# Nanobody design against an NAD(P)H-dependent oxidoreductase

The target is an NAD(P)H-dependent oxidoreductase from Actinomycetota, or possibly one domain of it. The site spans a helix with exposed charges, the N-terminal strand and neighboring loops that offer backbone groups and acidic side chains.

Target sequence: MTINVGCIVGSTSSQSINRKMMNGLIEIERGRDTGDVLDFHDISIRNLPLYDYELDDDFPPAAVALKEAIGRSDALIVATPEYNRSIPGPLKNAIDWASRPYGENSFGGKPVGIIGASVGAVGTAAAQQHLRNILAYLDAPTLGQPEVFVQFTEDRFAPDGSVVDASTREFLSDWLSAYREWVGRFVRTTVG

Starting nanobody: EVQLQASGGGLVQAGGSLRLSCAASGRTESTYNMAWFRQAPGKEREFVTAILKKTKLTSYTDSVKGRFTISRDNAKNTVYLEMNSLKPEDTAVYYCATRSGRGYVGRYRASNFAYWGQGTQVTVSS

All structures and effects on binding are computed predictions, not measurements. Numbering runs sequentially along each chain rather than by an antibody scheme, and residues are the binder's unless marked as the target's. Each mutant is made from and compared with the working design, the best one so far.

At the start, CDR2 lies against the target's P101–E104 loop and its helix residues V64, K67 and E68. CDR3 reaches target G71–D74, E104–G108 and D139, with binder R109 forming a salt bridge to target D74.

## CDR3 position 106 and CDR1

Seemingly, the G106→N mutant has about the same predicted affinity as the starting design. Glycine only grazes target G71 and K110, and asparagine adds just a faint contact with target G108. Binder R107 also stops resting on target D74. The swap is not kept.

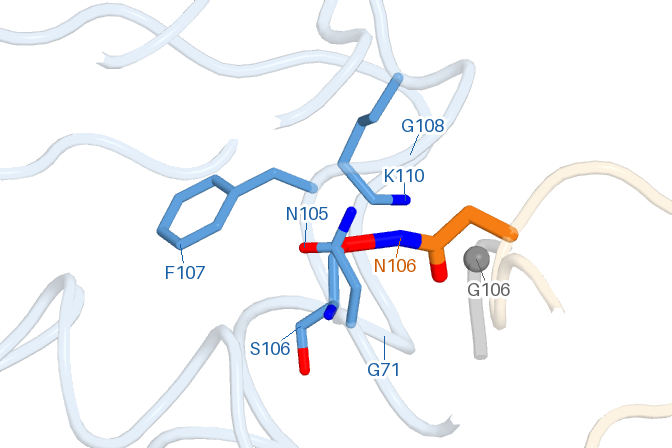
G106→N near target G71, G108 and K110, with the old side chain gray, the new one orange and target residues blue. Each close-up shows one of several predicted models, with close polar atoms joined by dashes; the text counts only contacts that most of the models share.

The short version for Y32→S + G106→N: likely no change in computed binding. Serine largely gives up the tyrosine's contact with target G103, while N106 skims target G71, D74 and nearby loop residues without a firm hold. The ring at 32 appears dispensable, and the starting design stays.

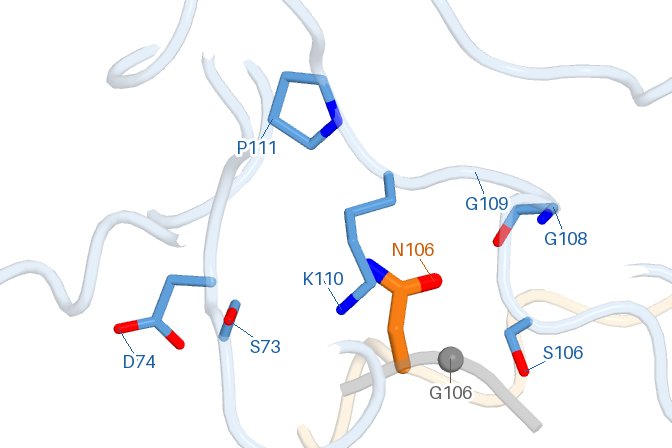
G106→N near target S73, D74, S106, G108 and K110.

## CDR2 and the C-terminal half of CDR3

Introducing L52→K + S59→P + S111→P is expected to lower binding. The original residues lie against target E104, E68 and T190, respectively, but the mutant cannot be placed reliably, so its contacts are unknown. Proline restricts the backbone and removes an amide hydrogen, which could distort either loop, though the lysine may also be responsible. All three are dropped.

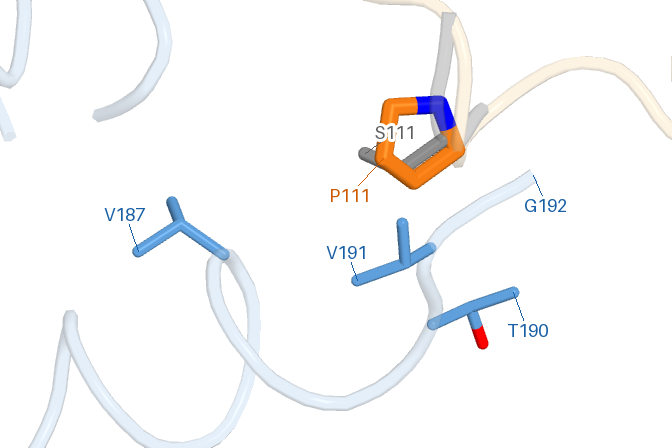
S111→P laid onto the earlier design's pose, near target V187, T190 and V191.

Y32→I + R107→Y + F113→Y likely favors complex formation, by prediction, and becomes the working design. R107 lay on target D74 and hydrogen-bonded to the backbone of target F186; tyrosine instead settles on target G71, where the lack of a side chain leaves room for a ring. I32 only brushes target G103, neither residue at 113 holds a steady contact, and binder Y104 gains contact with target G109. Position 107 is a plausible source of the gain, but no mutant isolates it.

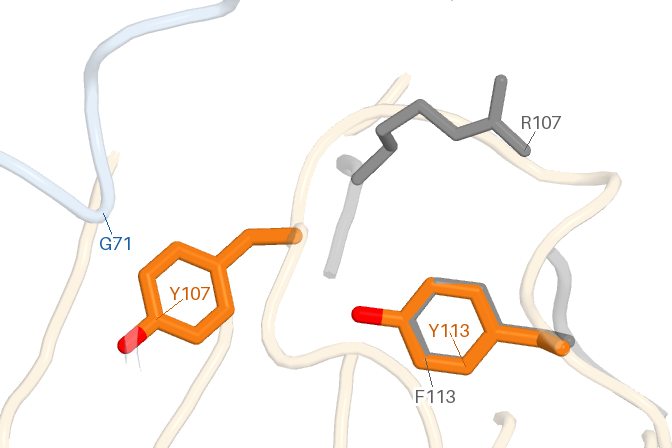
R107→Y + F113→Y with target G71, the old binder laid onto the new pose.

## Along the target helix

Against the working design, Y108→P is predicted to leave binding essentially unchanged. Tyrosine leans on target R72, whereas proline only skirts target G71, R72 and D74. Binder Y107 picks up contact with target R72, which may compensate. The swap is set aside.

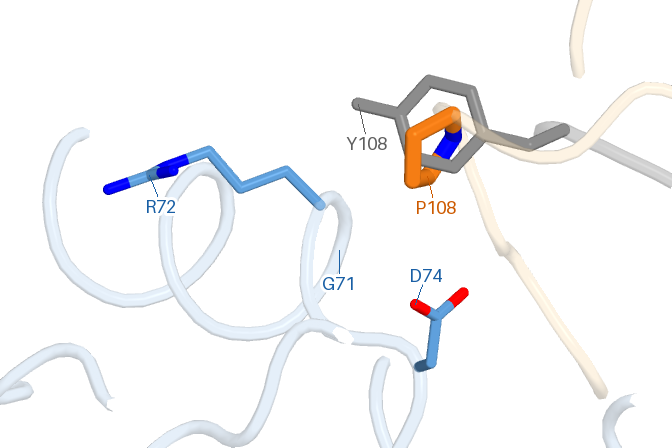
Y108→P beside target G71, R72 and D74.

With I32→E + L57→M, modelled binding holds steady. Methionine keeps leucine's contacts with target K67 and E68 and also reaches target V64. Glutamate at 32 brings a negative charge close to target E104. The effects may cancel or may both be small, and neither swap is kept.

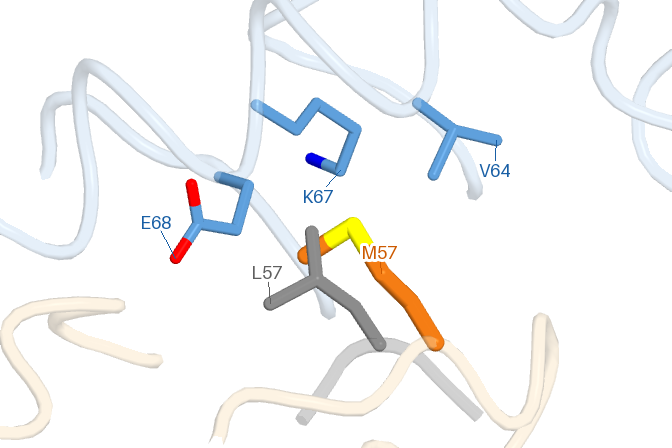
L57→M beside target V64, K67 and E68.

The computed affinity of I32→S + Y108→H seems to match that of the working design. Histidine stays on target R72 and adds hydrogen bonds to that residue's backbone and to target D74. S32 remains marginal, and binder Y104 loses its packing against target G108. New hydrogen bonds replace bonds to water, which may be why they bring no net gain. The working design stands.

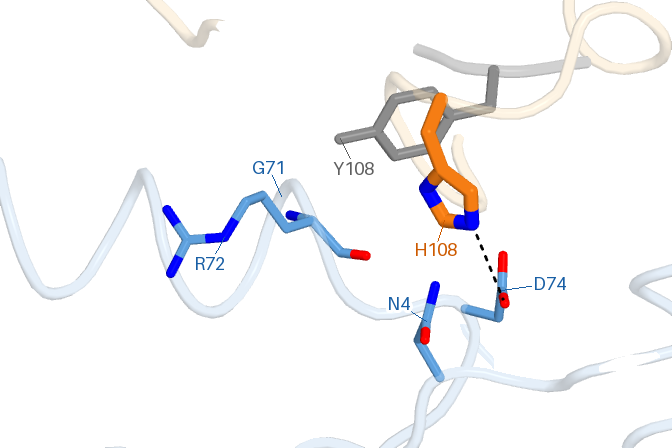
Y108→H with target N4, G71, R72 and D74.

## The target's C-terminal tail

For R102→K + S111→G, the prediction in short is no change in binding. Lysine loses arginine's slight contact with target Y102. Where serine grazed target T189, glycine makes a backbone-to-backbone hydrogen bond with target V191. Binder Y107 and Y108 also gain contacts with target R72 and N4, respectively, to no evident benefit. Neither swap carries forward.

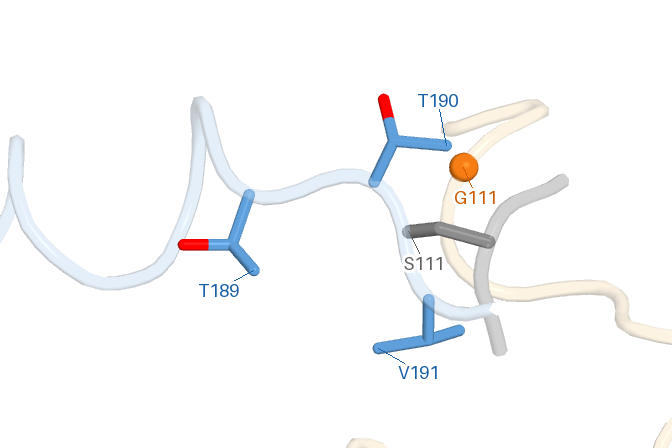
S111→G beside target T189, T190 and V191.

## Around target G71, D74 and E104

Introducing L52→F + Y107→W is expected to leave binding about where it is. Phenylalanine rests on target E104 as leucine does. Tryptophan keeps the contact with target G71, adds hydrogen bonds to its backbone and reaches target E68. Binder R102 gains a salt bridge to target D139, but binder Y104 and V105 lose contacts with target G109 and S106. The larger rings seem to trade contacts and are not kept.

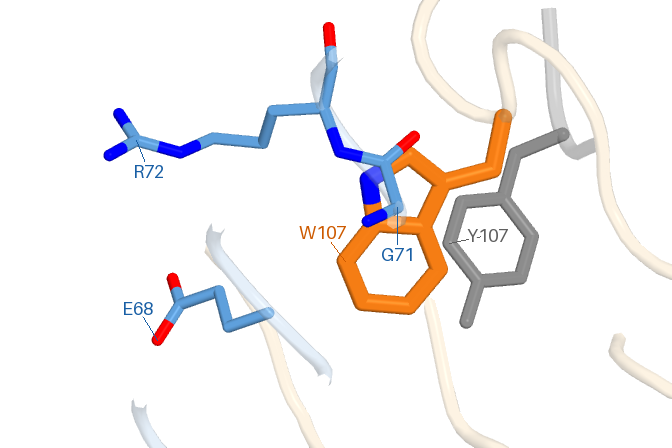
Y107→W beside target E68, G71 and R72.

G106→N, made on the current working design, is predicted to favor complex formation and is adopted. Glycine has no steady contact here, while asparagine sits against target D74 and hydrogen-bonds to it, an amide being a natural donor for a carboxylate. Binder S59 gains contact with target E68, and binder Y104 leaves target G109.

The same swap was neutral in the starting design. Perhaps replacing R107 lets the loop present the asparagine differently, although positions 32 and 113 changed too. A neutral swap can be worth retesting once its neighbors change.

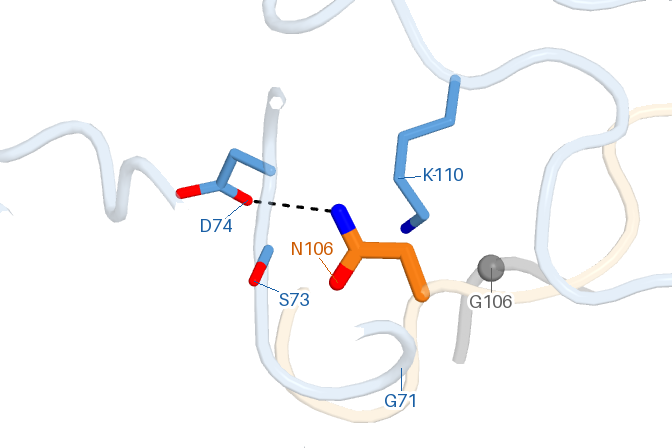
G106→N with target G71, S73, D74 and K110.

Against the working design, L52→R + R109→K + S111→G is predicted to make a far poorer binder, and is discarded. No reliable bound arrangement emerges. Beforehand, L52 rests on target E104, S111 skims the target's tail, and R109 both pairs with target D74 and hydrogen-bonds to the backbone of target T2. Lysine keeps the charge but lacks arginine's branched set of donors, so it may not serve both partners. S111→G was tolerated earlier, pointing toward the other swaps, and both mutants with a positive charge at 52 fare badly.

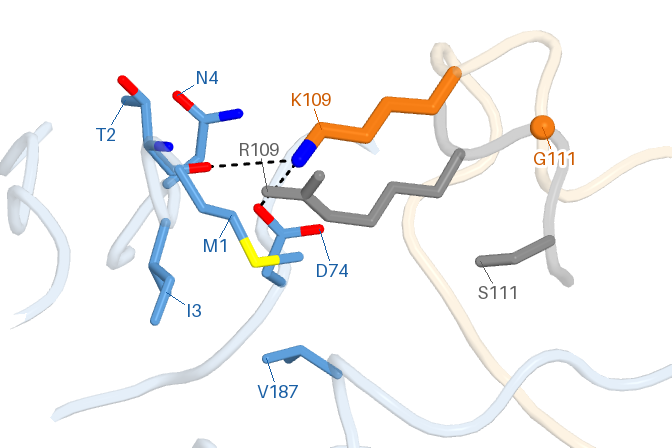
R109→K + S111→G with target T2, N4, D74 and V187.

## The target's P101–K110 loop

With T55→S + V105→L, modelled binding improves, and both swaps carry forward. Serine preserves threonine's contact with target P101 and its hydrogen bonds to target E104, suggesting the methyl group is unnecessary. Valine's backbone bonded to target K110; leucine instead lies against target G109, while binder Y104 takes over that bond and gains contact with target E104. A closer fit of CDR3 may explain the gain, but the swaps are not tested separately.

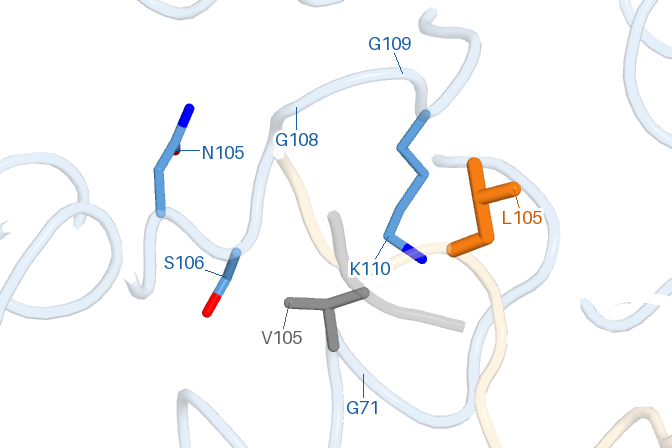
V105→L among target N105, S106, G108, G109 and K110.

Seemingly, Y104→R + Y108→H leaves predicted affinity about the same. Arginine retains the backbone hydrogen bonds to target G108 and K110, exchanging contact with target E104 for contact with target S106 and a bond to the backbone of target N105. Histidine lies on target R72 as tyrosine does. At 104, the backbone may matter more than the side chain. Neither swap is retained.

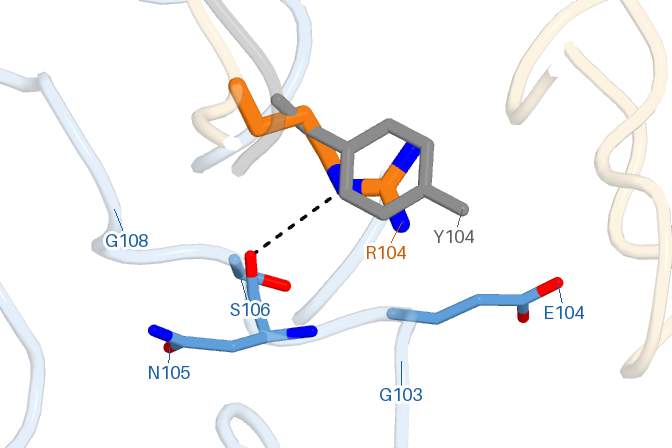
Y104→R beside target E104, N105, S106 and G108.

## Target E68 and the CDR2 contacts

The short version for L57→I + Y108→R: better predicted binding, and a new working design. Isoleucine covers target V64 and K67 as leucine did. Arginine stays against target R72, despite the like charge, and adds a salt bridge to target E68, while binder Y104 loses its bond to target K110. The bridge is a plausible cause, since mutants with proline or histidine at 108 bring no gain, but isoleucine may contribute.

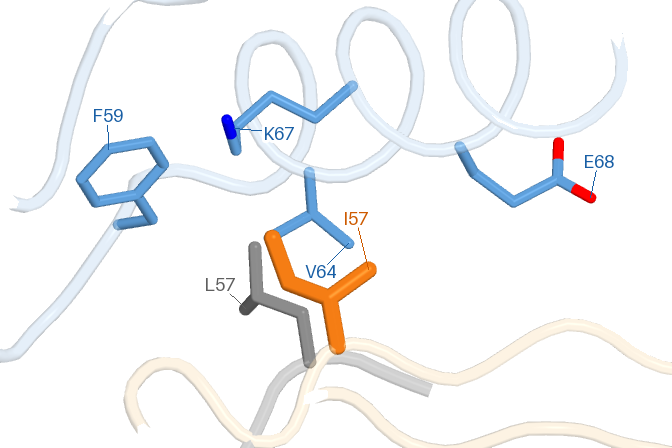
L57→I beside target F59, V64, K67 and E68.

Introducing K54→A + S59→D + Y113→K is expected to lower binding sharply, and the mutant is dropped. Alanine keeps the backbone bond to target E104 but loses lysine's hydrogen bond to the backbone of target Y102. S59 hydrogen-bonded to target E68, whereas aspartate only grazes target R72, and binder R108 loses its salt bridge as well. Repulsion between the aspartate and target E68 could explain both losses. K113 gives up a faint contact with target V191. The damage cannot be assigned to one swap.

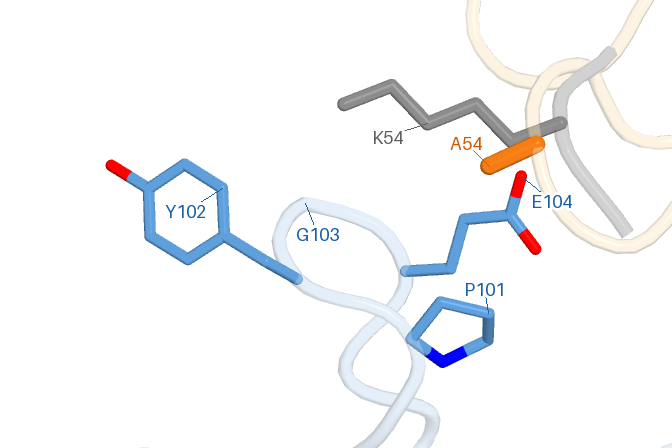
K54→A beside target P101, Y102, G103 and E104.

## The whole interface

The best design carries Y32→I + T55→S + L57→I + V105→L + G106→N + R107→Y + Y108→R + F113→Y. It is predicted to bind far better than the start, with a confidently modelled interface.

Final sequence: EVQLQASGGGLVQAGGSLRLSCAASGRTESTINMAWFRQAPGKEREFVTAILKKSKITSYTDSVKGRFTISRDNAKNTVYLEMNSLKPEDTAVYYCATRSGRGYLNYRRASNYAYWGQGTQVTVSS

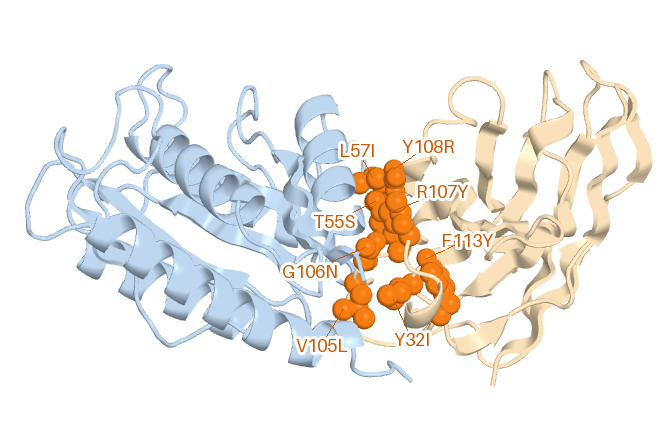
The final complex, with the target pale blue, the binder pale orange and side chains that differ from the start as orange spheres.

The predictions favor hydrogen-bond donors and positive charges aimed at the target's acidic residues: binder N106 and R109 at target D74, binder S59 and R108 at target E68, and a small hydroxyl at binder 55 for target E104. Binder K54 bonds to the target's loop backbone. Binder R102 pairs with target D139, though lysine was tolerated there in an earlier design.

Around these, they favor nonpolar packing: leucine or phenylalanine at 52, an aliphatic chain at 57 against target V64 and K67, leucine at 105 against target G109, and an aromatic ring at 107 over target G71. Positions 32 and 104 accept varied side chains.

The predictions argue against an acid at 59, proline at 59 or 111, a positive charge at 52 or 113, and replacing K54 or R109, although each of these warnings comes from swaps made in combination.